Client: My target is an Fe2OG dioxygenase domain-containing protein from Streptomyces, and my binder is a nanobody.

The target sequence: MPSSTADLALEWRESAAGVFTTDSVPTNLTDRMQRVILDSPLWAPAPFGLRAQQSVDVTRRVQQHIPRTRMTDTMLELAEYVTHAVQQAGERLLTGGAASELCVLEYQHTRSGDSFPWHRDSSPERPRCFTMVLYLPYGELRGGATQFQLAESGEPDFEVTARQGRVMLFRSELRHRGQTVSSGDKYALVANFRLRT

The starting nanobody: QVQLVESGGGLVQAGGSLRLSCAASGYIDSYDYMGWFRQAPGKEREGVAAMDLEDGSTLYADSVKGRFTISRDKGKNTVYLQMDSLKPEDTATYYCAAFHLREVFSGYSHWGQGTQVTVSS

Predicted complex (target, then binder):
């Protein structure tokens, strides 16, 4: 795994207020990340929304995840390499240089036909500063964009397409959702960060 | 400090109806959702219905769609669960919660004390 002397250099653009993207993650890295998670037996139902507890029935159509605690050494090493570079960018771009710490790191899988409801990753009782999503879709993905309500209109007014290898970095208080996946499989690496006290 | 108080549970025959109420005291508008979970003896707690506190949109478990309706009285900080066409399988303790979508069981949620619903065959 690359060391700090070979830190990943990424080119960011501000795609909307408080939303940054990059397509500059090396393809060989994102291809390897995809391969280590594809068809892994470690996928488990994610305890999101109305789902009370994890289920062992993997035949149900639910969002799945591999949380940090279940990752293989290779999955974790690759995830941390990308997440470290993104964390440095988030501190520079979204916190004015204030130090942050990782609080959530997981791979996610959303199947065709599934979506994710509107939410925010931060709140006064659970403060977060920024969120990272690295998209690793498999097959020809249709739908599955990350949609935002940046204005208080009640309608989605901005979206980021789930392109292979794209990283999105955004303020965790922004209201967002997962658009329905109409075909293909949406895989992603997701991280949440909070300000270091 | 948030407190949630459920009411409206009871004993009802299959095919009947009940309406649960959850009155919130304290500030809840920073939460994503307010809604209902249930737990039968020996089973895990499961989500039933929830309402997005920002836009009023609703989420339902597949097992209750078409039979249960969640609604909110914004002026009273109260959420209701209308339960129609009740089945014995709906027998459970019903809990009100104010919660964030991704971390329902992580300690950031507030829960009521629960109200018992028993559906006899």
């Amino acid at each position: 795994m690359p060391s700090s002397t070979a830190d990943l250099a990424l080119e960011w653009r501000e795609s909307a207020a408080g939303v940054f993207t990059t397509d500059s993650v090396p393809t060989n890295l994102t291809d390897r990340m995809q391969r280590v998670i594809l068809d892994s037996p470690l996928w488990a139902p994610a305890p999101f929304g109305l789902r009370a507890q994890q289920s062992v029935d993997v035949t149900r159509r639910v969002q799945q995840h591999i949380p940090r605690t279940r990752m293989t050494d290779t999955m974790l090493e690759l995830a941390e390499y990308v997440t470290h570079a993104v964390q440095q960018a988030g501190e520079r771009l979204l916190t004015g240089g204030a130090a942050s710490e990782l609080c959530v790191l997981e791979y996610q899988h959303t199947r065709s036909g599934d979506s994710f409801p509107w939410h925010r990753d931060s709140s006064p009782e659970r403060p977060r500063c920024f969120t990272m999503v690295l998209y690793l879709p498999y097959g020809e993905l249709r739908g599955g964009a990350t949609q935002f309500q940046l204005a208080e209109s009640g309608e989605p007014d901005f979206e980021v397409t789930a392109r292979q290898g794209r990283v999105m970095l955004f303020r965790s208080e922004l209201r967002h959702r997962g658009q329905t996946v109409s075909s293909g499989d949406k895989y992603a690496l997701v991280a949440n960060f909070r300000l270091r006290t | 400090q948030v407190q949630l108080v459920e009411s409206g549970g009871g004993l009802v025959q299959a095919g009947g109806s009940l309406r649960l109420s959850c009155a919130a005291s304290g500030y809840i508008d920073s939460y994503d959702y307010m809604g209902w979970f249930r737990q039968a003896p020996g089973k895990e707690r499961e989500g039933v219905a929830a309402m997005d506190l920002e836009d009023g949109s609703t989420l339902y478990a597949d097992s209750v769609k078409g039979r249960f309706t969640i609604s909110r009285d914004k002026g009273k900080n109260t959420v209701y669960l209308q339960m129609d066409s009740l089945k014995p399988e709906d027998t459970a303790t019903y809990y009100c919660a104010a919660f964030h979508l991704r971390e329902v069981f992580s300690g950031y949620s507030h829960w009521g004390q629960g109200t018992q619903v028993t559906v006899s065959s």

Where is the site?

Consultant: On target loops, chiefly around P47 to Q53 and F116 to R128, plus R175. Numbering is sequential along each chain, not by an antibody scheme, and mutations are always in the binder. Every structure and outcome here is computed, with no laboratory measurement behind it.

Client: The first candidate is S30A/F99Y/F105W. In CDR1, S30 touches target P124 and hydrogen-bonds to E125; in CDR3, F99 and F105 graze target G49 and Q53 respectively. Is binding gained or reduced?

Consultant: Reduced, by prediction. W105 settles against target P47 and R51 to Q53, and Y99 stays marginal, but A30 cannot hydrogen-bond to E125. That loss may matter, though the mutations aren't separated.

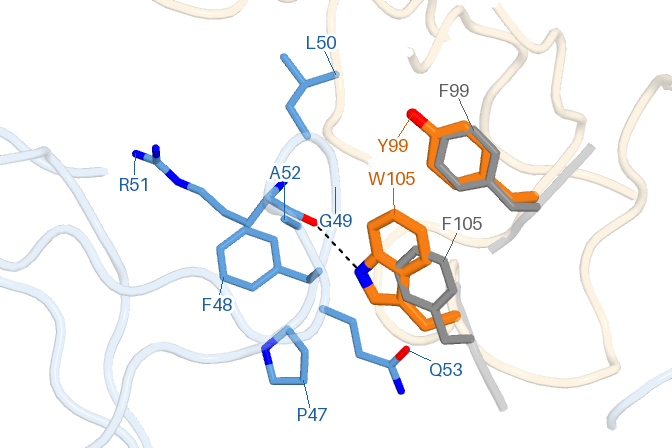
F105W and F99Y near target P47 to Q53, with old side chains gray, new ones orange and target residues blue. Throughout, dashed lines are the polar contacts of just the one model drawn; the description keeps to bonds found in a majority of the models.

Client: Y33 in CDR1 hydrogen-bonds to the backbone of target W118. Is Y33F likely to be harmful?

Consultant: Yes, likely very harmful: no reliable binding arrangement is predicted. Only the hydroxyl is removed, so its hydrogen bond probably anchors the interface.

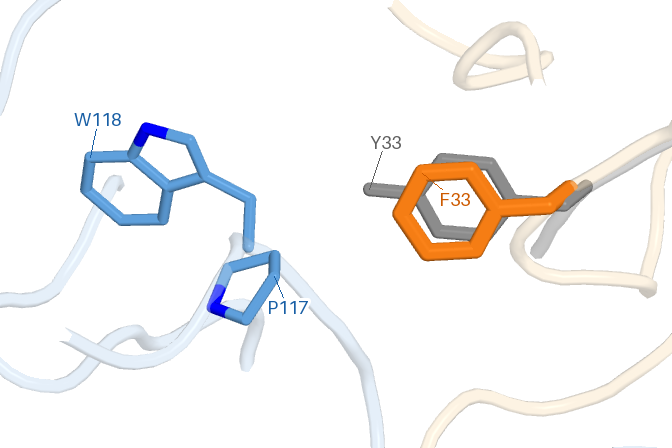
Y33F beside target P117 and W118.

Client: In CDR3, L101 rests against target F116, P117 and H119 and shares a backbone hydrogen bond with G49, while F105 skims Q53. How does L101I/F105Y alter the interaction?

Consultant: The predicted interaction is enhanced, making this the best design so far. I101 keeps the same packing partners without the G49 bond, and Y105 has no stable contact. The contacts don't explain the gain.

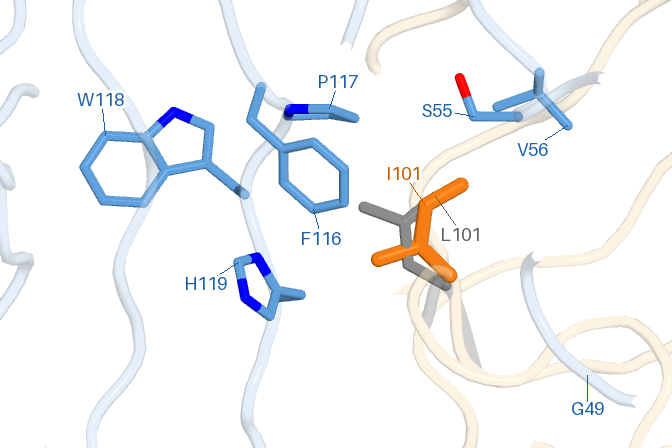
L101I among target G49, F116, P117 and H119.

Client: Y31 in CDR1 lies against target E125. Does Y31H give a stronger binder or a weaker one?

Consultant: Neither; it is predicted to bind about equivalently, and isn't kept. H31 hydrogen-bonds to E125, while binder D32 loses target H119 and binder R102 loses its salt bridge to target D121. Gains and losses may cancel.

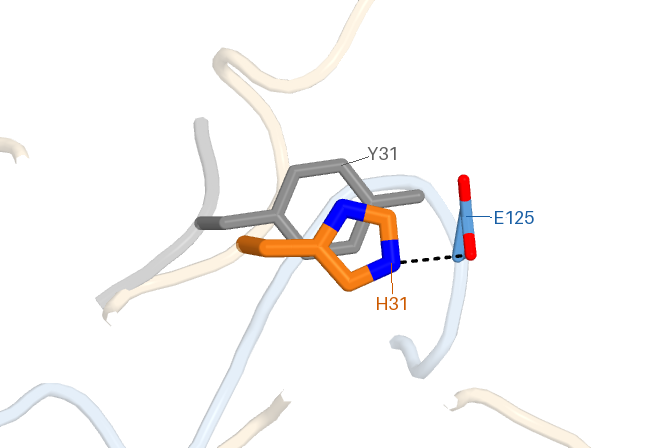
Y31H beside target E125.

Client: E103 in CDR3 forms salt bridges with target R126 and R128. Would swapping in E103Q improve our hit?

Consultant: No, the prediction is a setback. Q103 still touches R126, but the salt bridges go, and new framework contacts don't compensate. Glutamine is nearly the same size, so the negative charge is probably what counts.

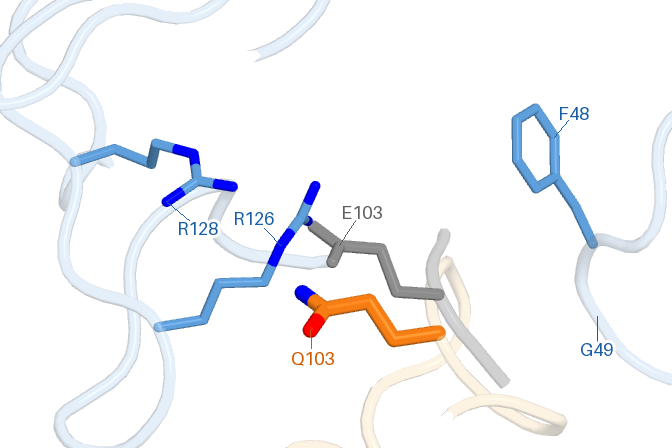
E103Q with target R126 and R128.

Client: D32 in CDR1 leans on target H119, and Y105 has no regular partner. Is binding gained or reduced with D32N/Y105H?

Consultant: Predicted binding is reduced. N32 only brushes target H119 and R120, and H105 brushes P47. Binder E103 also loses its salt bridge to target R128, which may contribute.

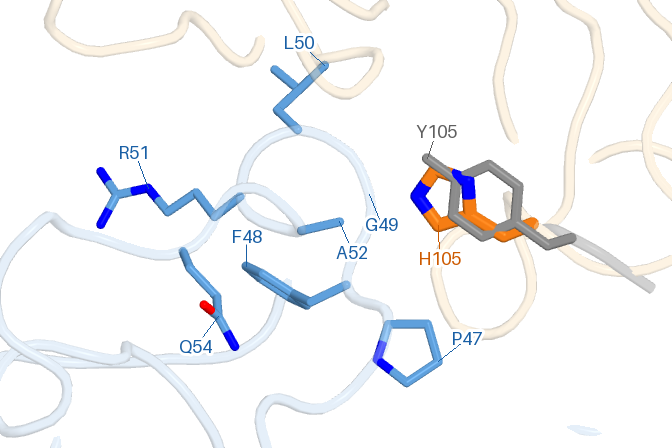
Y105H near target P47 to A52.

Client: D55 in CDR2 salt-bridges to target R175. In CDR3, V104 grazes target G49, and Y108 lies against E125 and R126. Is D55F/V104Q/Y108G likely to be harmful?

Consultant: Yes, very harmful in the prediction, and the binder repositions. F55 meets target E152, S153 and R175, Q104 makes only glancing contact, and G108 holds nothing. Losing both a charge pair and an aromatic contact plausibly hurts.

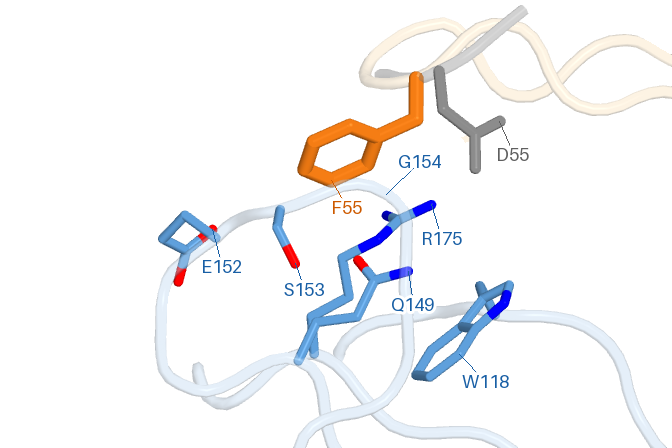
D55F near target E152, S153 and R175.

Client: Y33 bonds to target W118, H100 in CDR3 hydrogen-bonds to target S123 and E125 and touches R126, and Y108 contacts E125 and R126. What does Y33M/H100L/Y108Q do to the interaction?

Consultant: It is greatly diminished, with no dependable complex predicted. Methionine, like phenylalanine, lacks the hydroxyl at 33, which could suffice, though the other mutations may add to the damage.

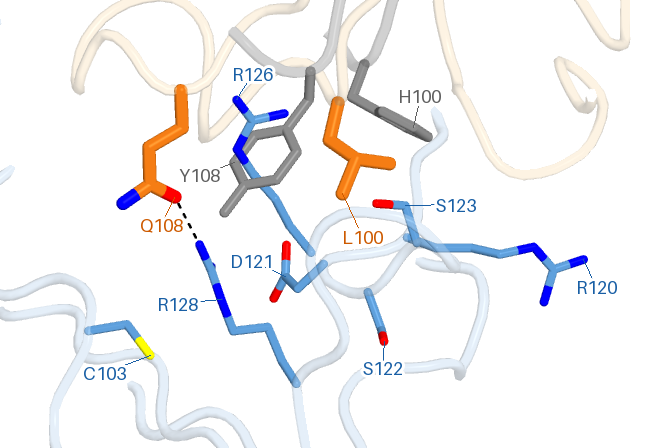
H100L and Y108Q near target S123, R126 and R128.

Client: I101 sits against target F116, P117 and H119, and E103 pairs with R126 and R128. Is I101L/E103Y stronger or weaker than the best design so far?

Consultant: Much weaker, as modelled. L101 touches the same residues, while Y103 contacts R126 without either salt bridge. That again suggests the charge matters, although reverting to leucine may cost something too.

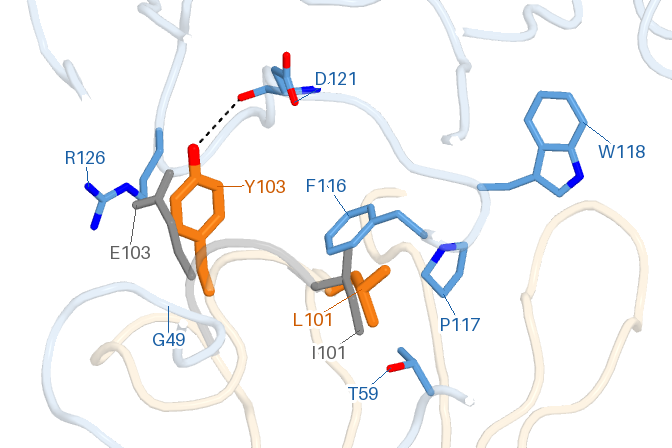
I101L and E103Y with target F116, P117 and R126.

Client: Take E103 with those salt bridges, V104 at the edge of target G49, and Y108 against target E125 and R126. Would E103H/V104I/Y108L be an improvement?

Consultant: No, a computed setback. H103 hydrogen-bonds to R126, I104 sits closer to G49, and L108 keeps the tyrosine's partners. Binder R102 also loses a salt bridge to target E106. A hydrogen bond seems a poor substitute for the charge at 103.

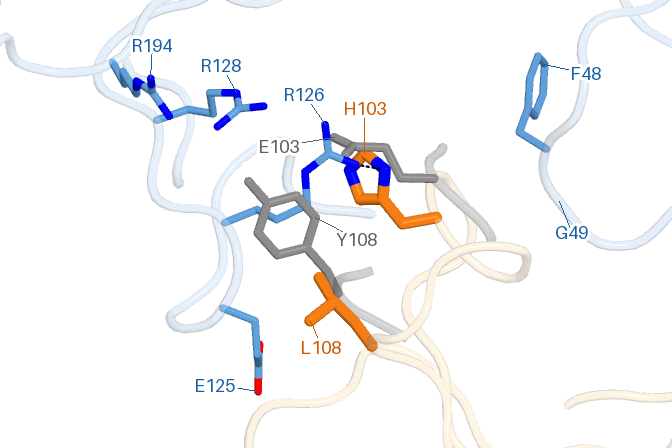
E103H and Y108L near target E125, R126 and R128.

Client: D55 pairs with target R175. Is binding gained or reduced with D55I alone?

Consultant: Sharply reduced, by prediction. I55 merely skims target W118, Q149 and R175, and binder R102 loses its bridge to target D121. As with phenylalanine, a hydrophobic side chain apparently cannot replace an acid facing this arginine.

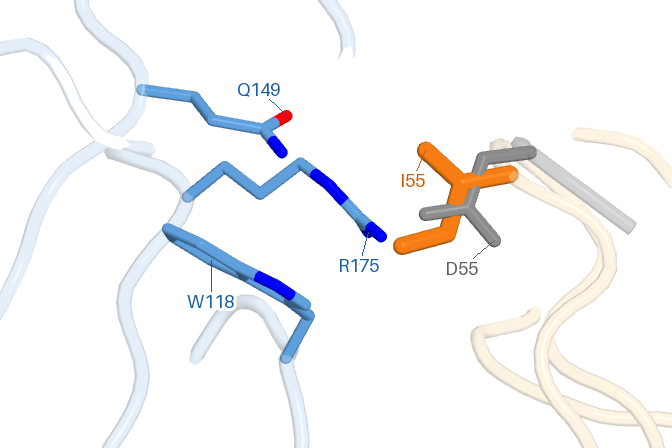
D55I with target W118, Q149 and R175.

Client: H100 bonds to target S123 and E125, S106 in CDR3 has no lasting contact, and Y108 touches target E125 and R126. Is H100L/S106D/Y108L likely to be harmful?

Consultant: Yes, the predicted harm is large, and the binder sits differently. L100 loses the hydrogen bonds, D106 finds no partner, and L108 keeps only R126. Y108L also appears in a milder setback, so suspicion falls on H100L or S106D, without proof.

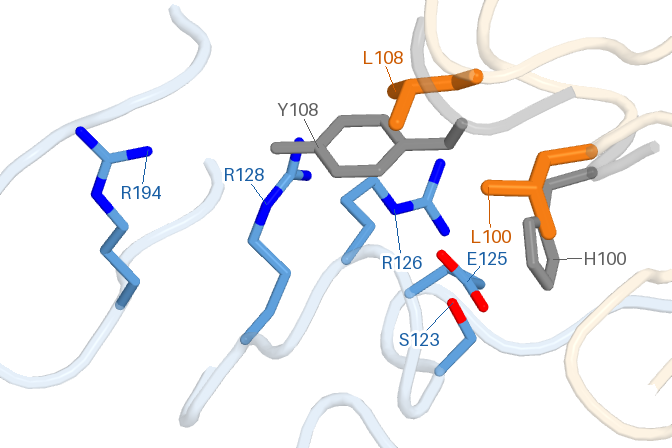
Y108L and H100L near target S123, E125 and R126.

Client: G107 in CDR3 makes no consistent target contact. How does G107D alter the interaction?

Consultant: It is enhanced in the prediction, and this becomes the best design so far. D107 has no steady partner either, but binder R102 gains a hydrogen bond to target N192. The effect may be indirect: aspartate could restrict the loop's flexibility or suit the nearby arginine-rich surface.

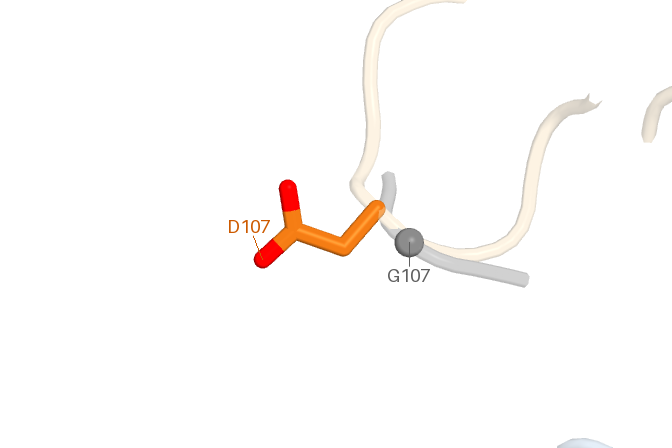
G107D, with no target residue close enough to be drawn.

Client: D32 touches target H119, and H100 bonds to target S123 and E125. R102 in CDR3 contacts target F116, H119 and N192 and salt-bridges to E106 and D121, but lies near the like-charged R128. Is D32L/H100Y/R102Y stronger or weaker?

Consultant: Weaker, as modelled, with the binder displaced. L32 loses contact, Y100 bonds to S123 but not E125, and Y102 trades the salt bridges for a hydrogen bond to target R126. Binder S30 and Y31 let go of E125. The bulky rings may fit poorly, but no mutation is isolated.

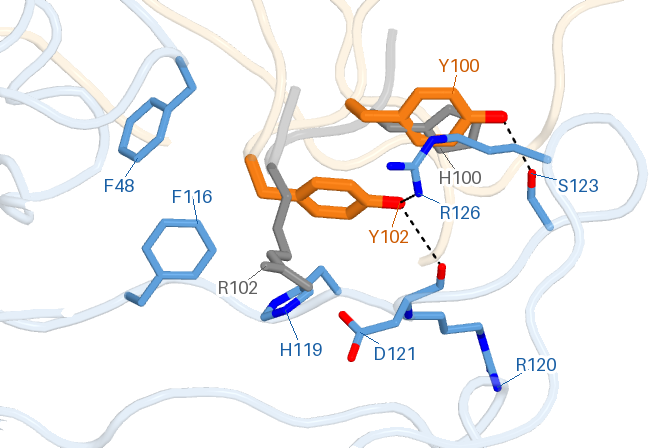
R102Y and H100Y near target F116, S123 and R126.

Client: Y31 rests on target E125, D32 on H119, and R102 has the network just described. Would Y31H/D32Q/R102G improve our hit?

Consultant: Yes, a predicted improvement, and it is kept. The binder resettles, with H31 against target R120, S123 and P124 and hydrogen-bonded to the S122 backbone. Q32 and G102 hardly touch the target. Binder D29 takes over from S30 at target P124 and E125, and replaces H100 in bonding to S123. Removing the arginine may relieve crowding and repulsion from R128. Y31H alone is neutral in an earlier design, so the gain may depend on the combination.

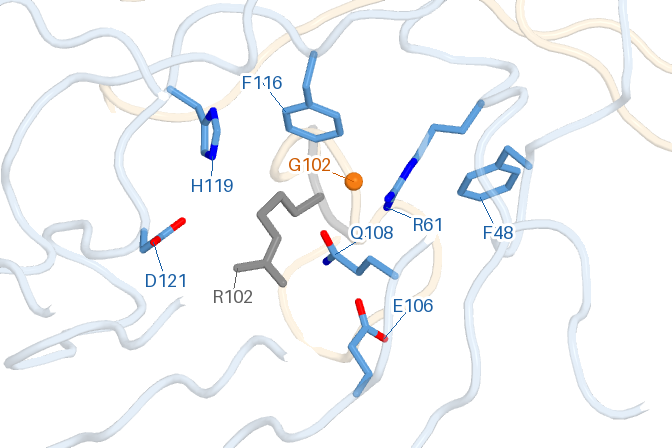
R102G near target E106, F116, H119 and D121.

Client: Which design is best overall?

Consultant: That last one, carrying Y31H/D32Q/L101I/R102G/F105Y/G107D. It is predicted to bind far better than the start, with a confidently modelled interface.

Its sequence: QVQLVESGGGLVQAGGSLRLSCAASGYIDSHQYMGWFRQAPGKEREGVAAMDLEDGSTLYADSVKGRFTISRDKGKNTVYLQMDSLKPEDTATYYCAAFHIGEVYSDYSHWGQGTQVTVSS

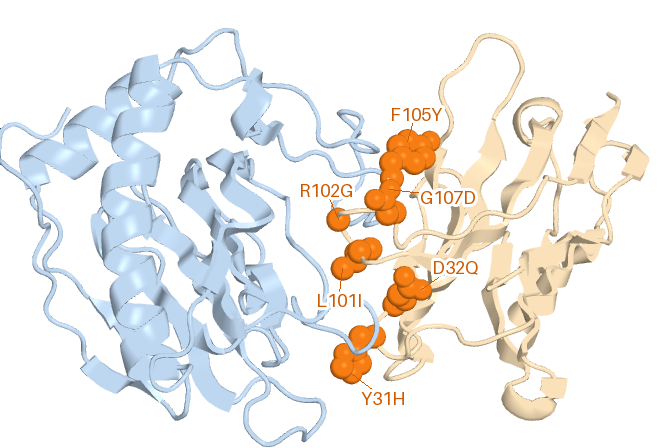
The whole final complex, with the target pale blue, the binder pale orange and side chains that differ from the start as orange spheres.

Client: What does this target want from a binder?

Consultant: The predictions favor acids facing its arginines: binder D55, alongside D52 and E54, at target R175, and binder E103 at target R126 and R128. They favor tyrosine at binder 33, whose hydroxyl reaches the target W118 backbone, and a hydrophobic residue such as I101 against target F116, P117 and H119.

Polar D29 and H31 suit the target's S122 to E125 stretch, and aspartate at binder 107 helps without steady contact. Binder H100 and Y108 beside target R126 look worth keeping, though they are only changed in combinations. Binder 102 can be as small as glycine in the final setting.

The predictions argue against removing the hydroxyl at 33, making 55 hydrophobic or neutralizing 103, even when the replacement still touches the target.